# Nanobody substitutions at the helical face of a RelE/ParE toxin

A surface that mixes charged and nonpolar side chains poses a chemical problem: a binder must cover the greasy groups without stripping water from charges it cannot pair. The largely helical site considered here sets aspartates, glutamate and arginine alongside tyrosine, isoleucine and alanine. It belongs to a Rhizobiaceae RelE/ParE family toxin of a type II toxin-antitoxin system. All structures and changes in binding come from computation, not experiment.

Target sequence, possibly one domain of the protein: MSAVLFHPRADGDQDEIYRWTVANWGEGKAAAYITGLHAHLERLAQLPGLWRPLSRRLTVLIETDEPIYVSRYRMHYVFFRRLHEGRLGVLRLIDVRRDMPRKLRRELIQMARDPLQ

Starting nanobody: QVQLQESGGGLVQAGGSLRLSCAASERISRRWIVGWFRQGPGKEREFAAAIILIAGTTYYADSVKGRFTISRDNDKNTVYLQMNSLKPDDTAVYYCAAMPLSPDYAYAPPDSYKYWGQGTQVTVSS

Here is the predicted structure of the unmutated complex.
């Protein structure tokens, strides 16, 4: 079983990151970026002490015992939750230059309730 | 440890079509490349088609371009090879294979691929 699972929206985010990076930097850089992202996520799953909650308010709104967490890999924030069995569930990958709008917070709350794959 | 299983092979007349499936024992990460290779009687294993699972970019050997289409099922751990306008020269054991994406990936050499299925026979009669 993989230590890291992805919401379908996060799968789409990976596709967009890859395509954009190919268009601007070429296939080699895009492959390196995605490979590094996955290495970051696998390391993060093994080190839950490093997990930073996005907000205590979101934890209450999700109606679970676990908050939504945030981490940074290079130019992207990774929004994720803890899964059972010590696994990490990625909800979204967002460019760090974006503000965190209220629409994004509502989206994350809803996505945290979805089964991940 | 990923295990791959091909299916969909069989006997078909020239000009016919078959669809091969490559099922993975566990979910294949989007950072993987899946390829189809084939080995005819007395020949070396040769590249037929590949797909990068992230973004869905595809590659084809010249010998199959325009006749074969590689695709994936977003809801399943399965990659397909649609083979149209089949010729007797397409007769081979078809293998699916997988490798992780890397900055220096090469999709055509069989030695690039880490995991292999057991193969499925395709026989195209005159």
């Amino acid at each position: 079983m993989s230590a890291v699972l992805f919401h379908p929206r996060a799968d789409g985010d990976q596709d967009e990151i890859y395509r954009w990076t190919v268009a601007n930097w070429g296939e080699g850089k895009a492959a390196a970026y995605i490979t590094g992202l996955h290495a970051h996520l696998e390391r993060l799953a093994q080190l839950p002490g490093l997990w930073r909650p996005l907000s205590r308010r979101l934890t209450v709104l999700i109606e679970t015992d676990e908050p939504i967490y945030v981490s940074r890999y290079r130019m992207h924030y990774v929004f994720f939750r803890r899964l059972h069995e010590g696994r990490l569930g990625v909800l979204r990958l967002i460019d760090v230059r974006r503000d965190m709008p209220r629409k994004l917070r509502r989206e994350l709350i809803q996505m945290a309730r979805d089964p991940l794959q | 440890q990923v295990q791959l299983q091909e299916s969909g092979g069989g006997l078909v007349q020239a000009g016919g079509s078959l669809r091969l499936s490559c099922a993975a024992s566990e979910r294949i990460s989007r950072r993987w490349i899946v390829g189809w290779f084939r080995q005819g009687p007395g020949k070396e294993r040769e590249f037929a088609a590949a797909i990068i699972l992230i973004a869905g970019t595809t590659y084809y050997a010249d010998s199959v371009k325009g006749r074969f289409t590689i695709s994936r099922d977003n809801d399943k751990n399965t990659v397909y090879l649609q083979m149209n306008s089949l010729k007797p020269d397409d007769t081979a054991v078809y293998y699916c294979a997988a490798m992780p994406l890397s900055p220096d990936y090469a999709y055509a050499p069989p030695d690039s691929y880490k995991y292999w299925g057991q193969g499925t026979q395709v026989t195209v009669s005159s």

Numbering runs sequentially along each chain and follows no antibody scheme. In the starting model, binder CDR1 reaches target D11, D15 and H38. CDR2 lies against target Q14, D15, Y18, R19 and I34, while CDR3 meets E27, A31, A32 and T35 and shares Y18. Each trial is compared with the reference, the best design up to that point.

## CDR3 and the tip of CDR2

Trial 1, S102T in CDR3, is predicted to be neutral. Serine and threonine both only graze target A31 and T35, so the added methyl group apparently finds little to cover. The starting design remains the reference.

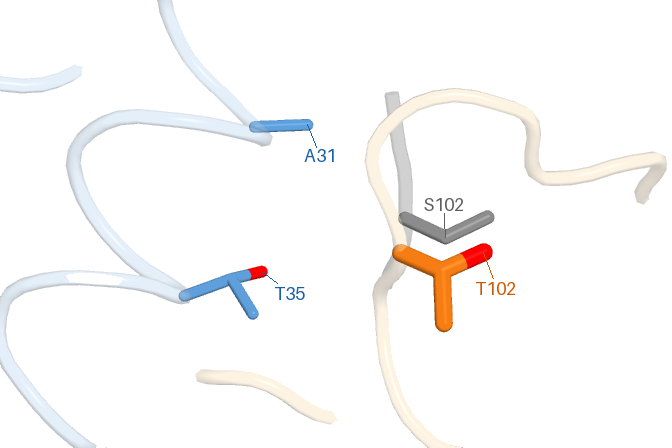
S102T beside target A31 and T35, with the old side chain in gray, the new one in orange and target residues in blue. Only one of the repeated predictions is pictured each time, with dashes for its possible hydrogen bonds; some don't hold up in repeat predictions, and the text doesn't count them.

Trial 2 combines S102T/P109A in CDR3 and scores about level with the reference. T102 brushes target A31, and neither proline nor alanine at 109 holds a contact with the toxin. Elsewhere, binder R30 settles against target D15 while binder R27 leaves target Q117. Neither substitution is kept.

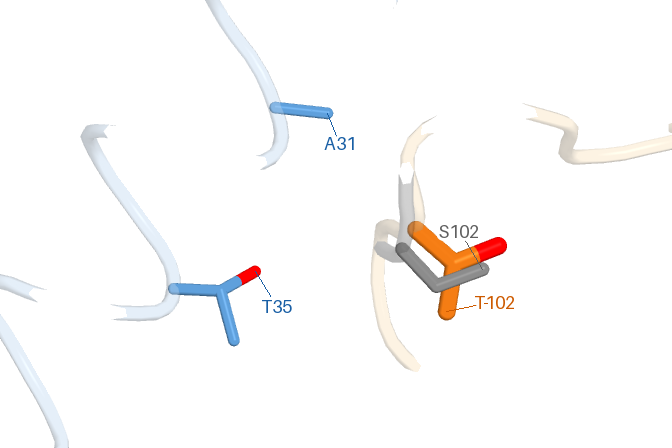
S102T with target A31 and T35.

In trial 3, I54W in CDR2 is predicted to weaken binding greatly. The isoleucine nestles against target Q14, Y18 and I34, whereas the tryptophan variant cannot be placed reliably on the toxin. The indole is probably too large for this space.

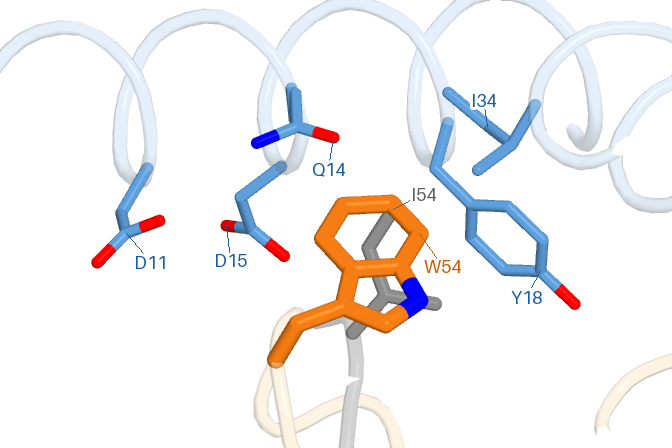
I54W among target D11, Q14, D15, Y18 and I34.

Trial 4, L101T in CDR3, scores below the reference. The leucine rests on target Y18 and A31, and its backbone hydrogen-bonds to T35. Threonine yields no dependable binding mode, perhaps because a shorter, more polar side chain covers this nonpolar patch poorly.

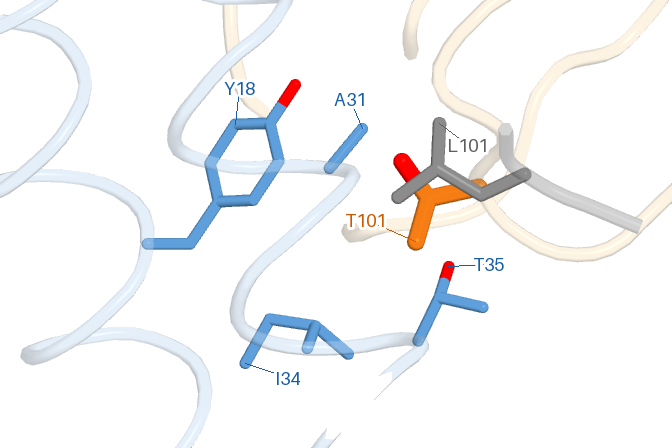
L101T near target Y18, A31, I34 and T35.

## CDR1 and the loops around target Y18

With I28L in CDR1, trial 5 is predicted to strengthen binding. Neither isomer stays in contact with the toxin, but binder R30 gains contact with target Q14, and binder L101 with target I34. The effect appears indirect, possibly through how the loop sits. I28L enters the reference.

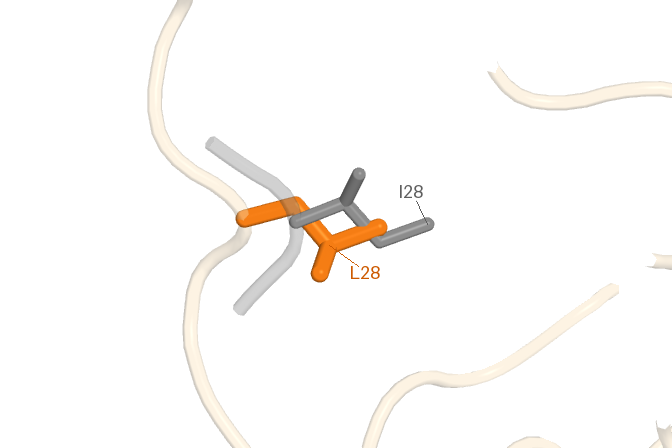
I28L, with no target residue close enough to be drawn.

Trial 6 pairs L53Y in CDR2 with S102W in CDR3 and is far less likely to bind, by the model. In the reference, L53 skims target D15, and S102 skims A31 and T35. With both aromatics present, the docking becomes uncertain. Crowding is plausible, but it cannot be assigned to either substitution.

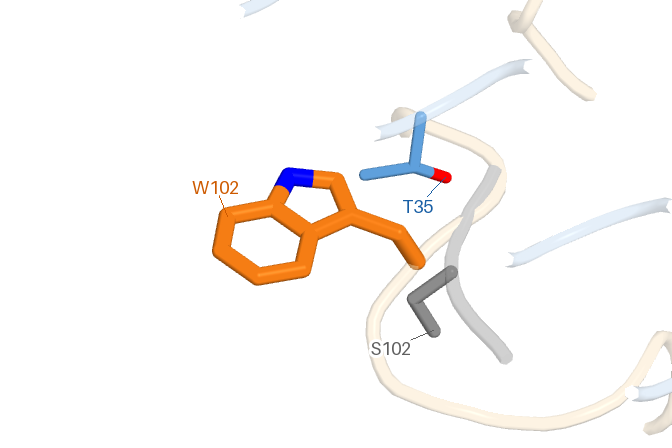
S102W beside target T35, with the variant laid onto the earlier design's pose.

The A55L substitution of trial 7, in CDR2, is predicted to be strongly deleterious. Alanine lies against target Y18 and R19 while its backbone hydrogen-bonds to D15. The leucine variant has no trustworthy placement, suggesting that a backbone held this close to the helix leaves little room for a larger side chain.

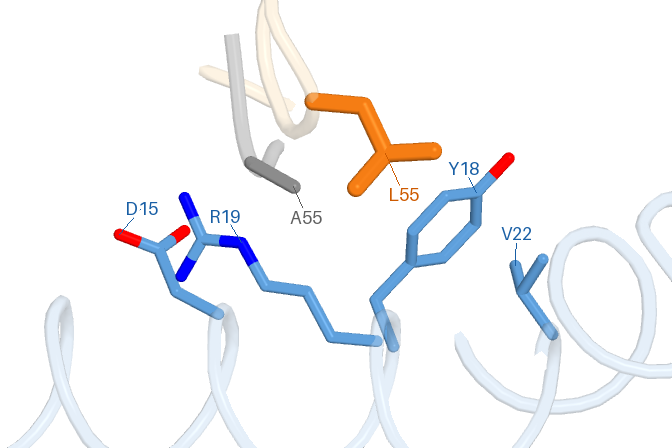
A55L facing target D15, Y18, R19 and V22.

Trial 8 introduces I54S and scores far below the reference. Isoleucine here contacts target Q14, D15, Y18 and I34, and with serine the model finds no convincing complex. Since both tryptophan and serine fare badly, the position seems to need nonpolar surface of limited size.

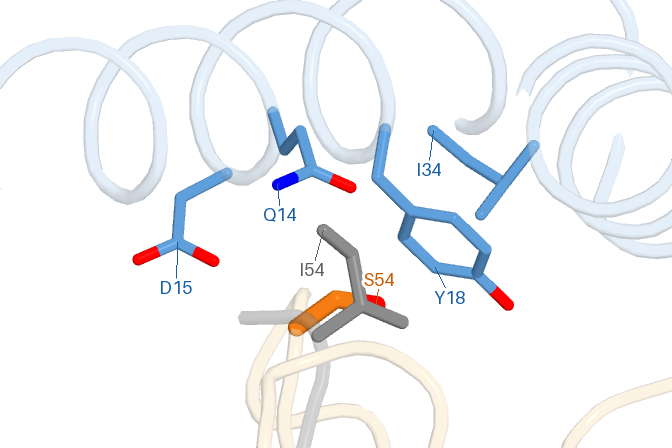
I54S with target Q14, D15, Y18 and I34.

For trial 9, L53E/I54L is predicted to weaken binding. L54 touches the same four target residues as isoleucine, while E53 loses the marginal contact with target D15. Binder R31 gains contact with target I34 and a hydrogen bond to H38, and binder A55 gains contact with D15. However, binder R30 leaves Q14, and the backbone hydrogen bond from L101 to T35 disappears. An acid near target D15 may be unfavorable, but the altered branching at 54 could also be responsible.

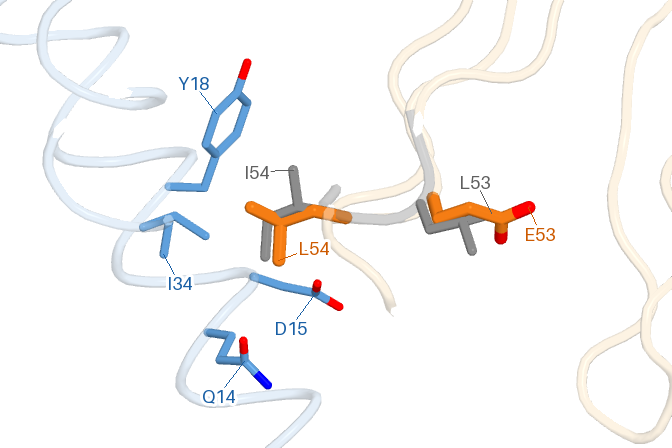
L53E/I54L near target Q14, D15, Y18 and I34.

Trial 10, L101R, makes binding much less likely, by the model. The reference leucine covers target A31 and I34 and hydrogen-bonds to T35 through its backbone. Arginine leaves the complex poorly defined. Together with the threonine result, this suggests that the patch disfavors polar side chains, whether short or long.

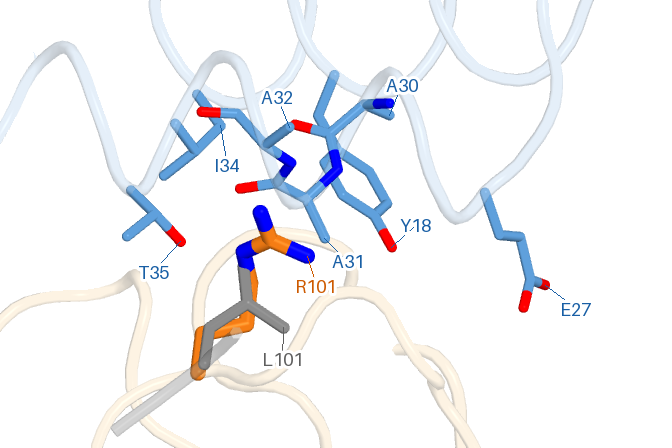
L101R, laid onto the earlier design's pose, among target Y18, E27, A31, I34 and T35.

In trial 11, L53M leaves predicted binding essentially unchanged. Methionine, like leucine, only just reaches target D15, consistent with a peripheral position that tolerates a similar hydrophobic residue. The reference still carries I28L alone.

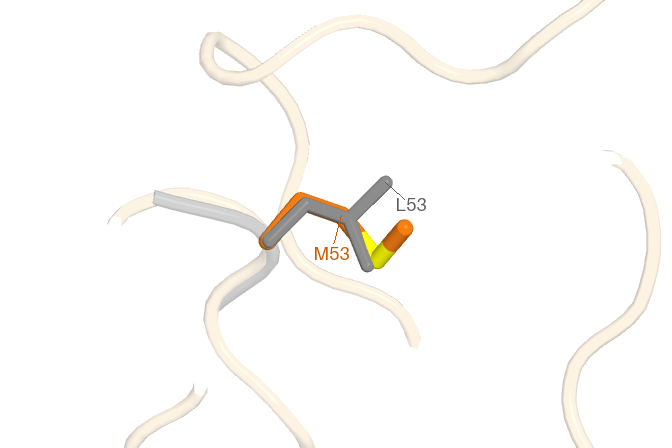
L53M, with no target residue near enough to be shown.

## The patch at target H38 and the edge at D15

Trial 12, R31I in CDR1, is predicted to be beneficial. Arginine leans on target H38 and forms a salt bridge with E42. Isoleucine gives up that ion pair but spans I34, T35 and H38. Binder L101 trades its I34 contact and backbone hydrogen bond for close contact with T35, and binder A55 loses target Y18. Burying nonpolar surface here is likely worth more than a salt bridge that competes with water. R31I joins the reference.

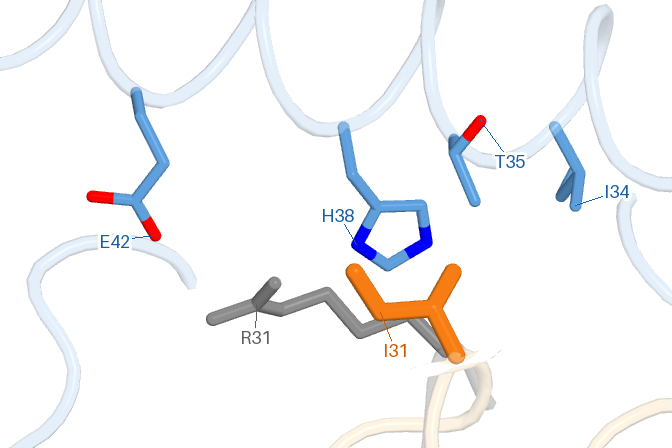
R31I with target I34, T35, H38 and E42.

Trial 13 makes the CDR2 substitutions I54P/A55G and scores above the reference. Where isoleucine touches target Q14, Y18 and I34, proline retains only Y18. Glycine keeps the backbone hydrogen bond to D15 and replaces alanine's nonpolar contact with R19 by another backbone hydrogen bond.

The surroundings also shift. Binder I52 reaches target Y18, and framework R72 forms a salt bridge with target D15, although it also approaches the like-charged R19. Binder R30 loses its salt bridge with D11. Proline followed by glycine often favors a tight turn, which may present the backbone better to the helix. Neither substitution is tested alone, so the predicted gain belongs to the pair, and both are carried forward.

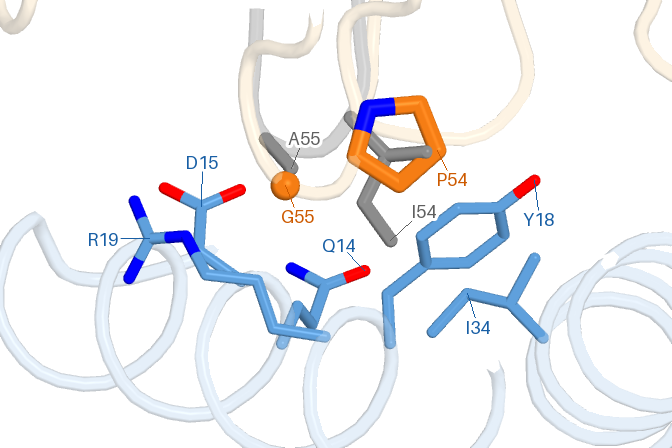
I54P/A55G against target Q14, D15, Y18, R19 and I34.

## The margins and the CDR1 contact

Trial 14 applies S102T to the updated reference and is predicted to have no appreciable effect. Either side chain makes only glancing contact with target A31, so this position still appears to contribute little. Serine stays.

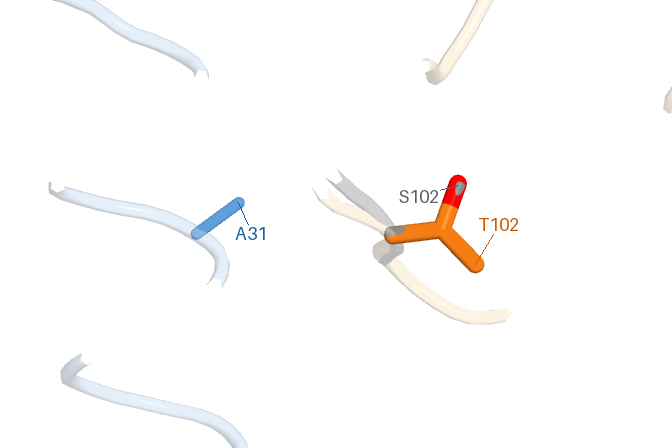
S102T next to target A31.

Trial 15 combines T57R in CDR2 with S102T and scores on a par with the reference. T57 has no lasting contact with the toxin, whereas R57 forms a salt bridge with target E27. T102 again brushes A31. The cost of desolvating and ordering the arginine may offset the new ion pair, and neither substitution is retained.

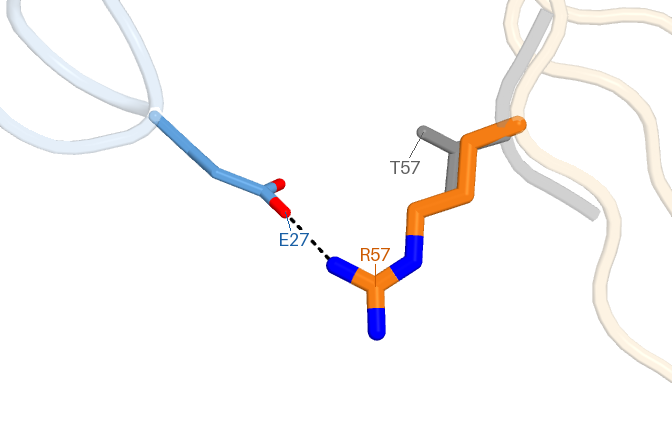
T57R with target E27.

In trial 16, A108S in CDR3 is neutral, by the model. Neither residue engages the toxin consistently, so the added hydroxyl has no evident partner there. The reference is unchanged.

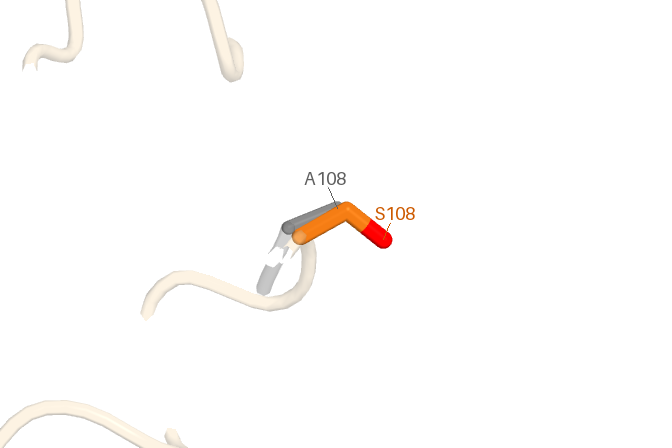
A108S, with no target residue within drawing range.

Trial 17, I31Y in CDR1, is predicted to weaken binding sharply. Isoleucine fits against target I34, T35 and H38, but the tyrosine variant has no credible docked arrangement. Because long, flexible arginine is accommodated here, the difficulty is probably the broad, rigid ring rather than length alone.

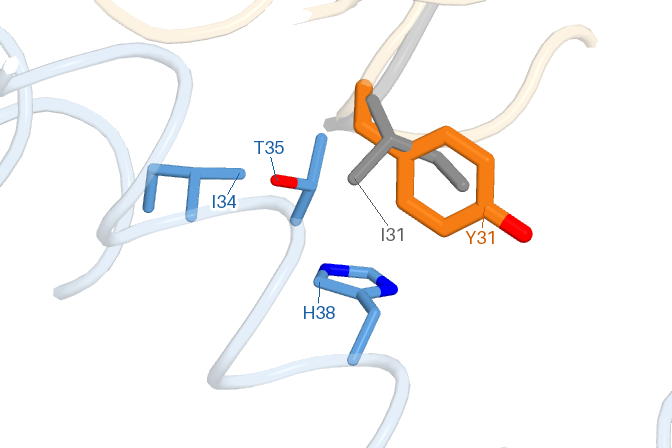
I31Y beside target I34, T35 and H38.

## The assembled interface

The best design, from trial 13, carries I28L/R31I/I54P/A55G. It is predicted to bind far better than the starting nanobody, and its modelled interface is well defined.

Final sequence: QVQLQESGGGLVQAGGSLRLSCAASERLSRIWIVGWFRQGPGKEREFAAAIILPGGTTYYADSVKGRFTISRDNDKNTVYLQMNSLKPDDTAVYYCAAMPLSPDYAYAPPDSYKYWGQGTQVTVSS

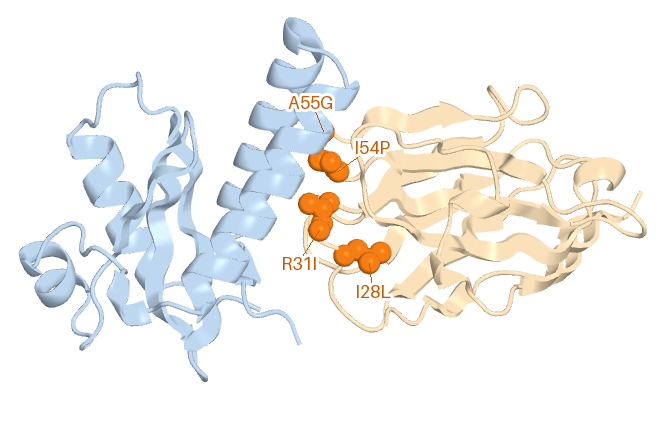
The whole final complex, with the target in pale blue, the binder in pale orange and side chains that differ from the start as orange spheres.

## What the predictions favor at this site

The predictions favor moderately sized aliphatic side chains over the nonpolar center. Binder I31 covers target I34, T35 and H38, L101 covers Y18, A31 and T35, and I52 and P54 also meet Y18. The P54/G55 pair is preferred in CDR2, where the glycine backbone hydrogen-bonds to target D15 and R19. Leucine is favored at binder position 28, apparently as indirect support.

Around this center, binder R30 and R72 pair with target D15, Y59 and Y105 hydrogen-bond to E27, and P103 rests on G28 and A32. These positions are not varied, so their individual importance is untested.

The predictions argue against tyrosine at binder position 31, tryptophan or serine at 54, leucine at 55, and threonine or arginine at 101, as well as the pairs L53Y/S102W and L53E/I54L. Conservative substitutions at 53, 102 and 108 and an extra salt bridge from 57 bring no predicted gain. Overall, the model favors close nonpolar fit and backbone hydrogen bonding over added bulk or charge.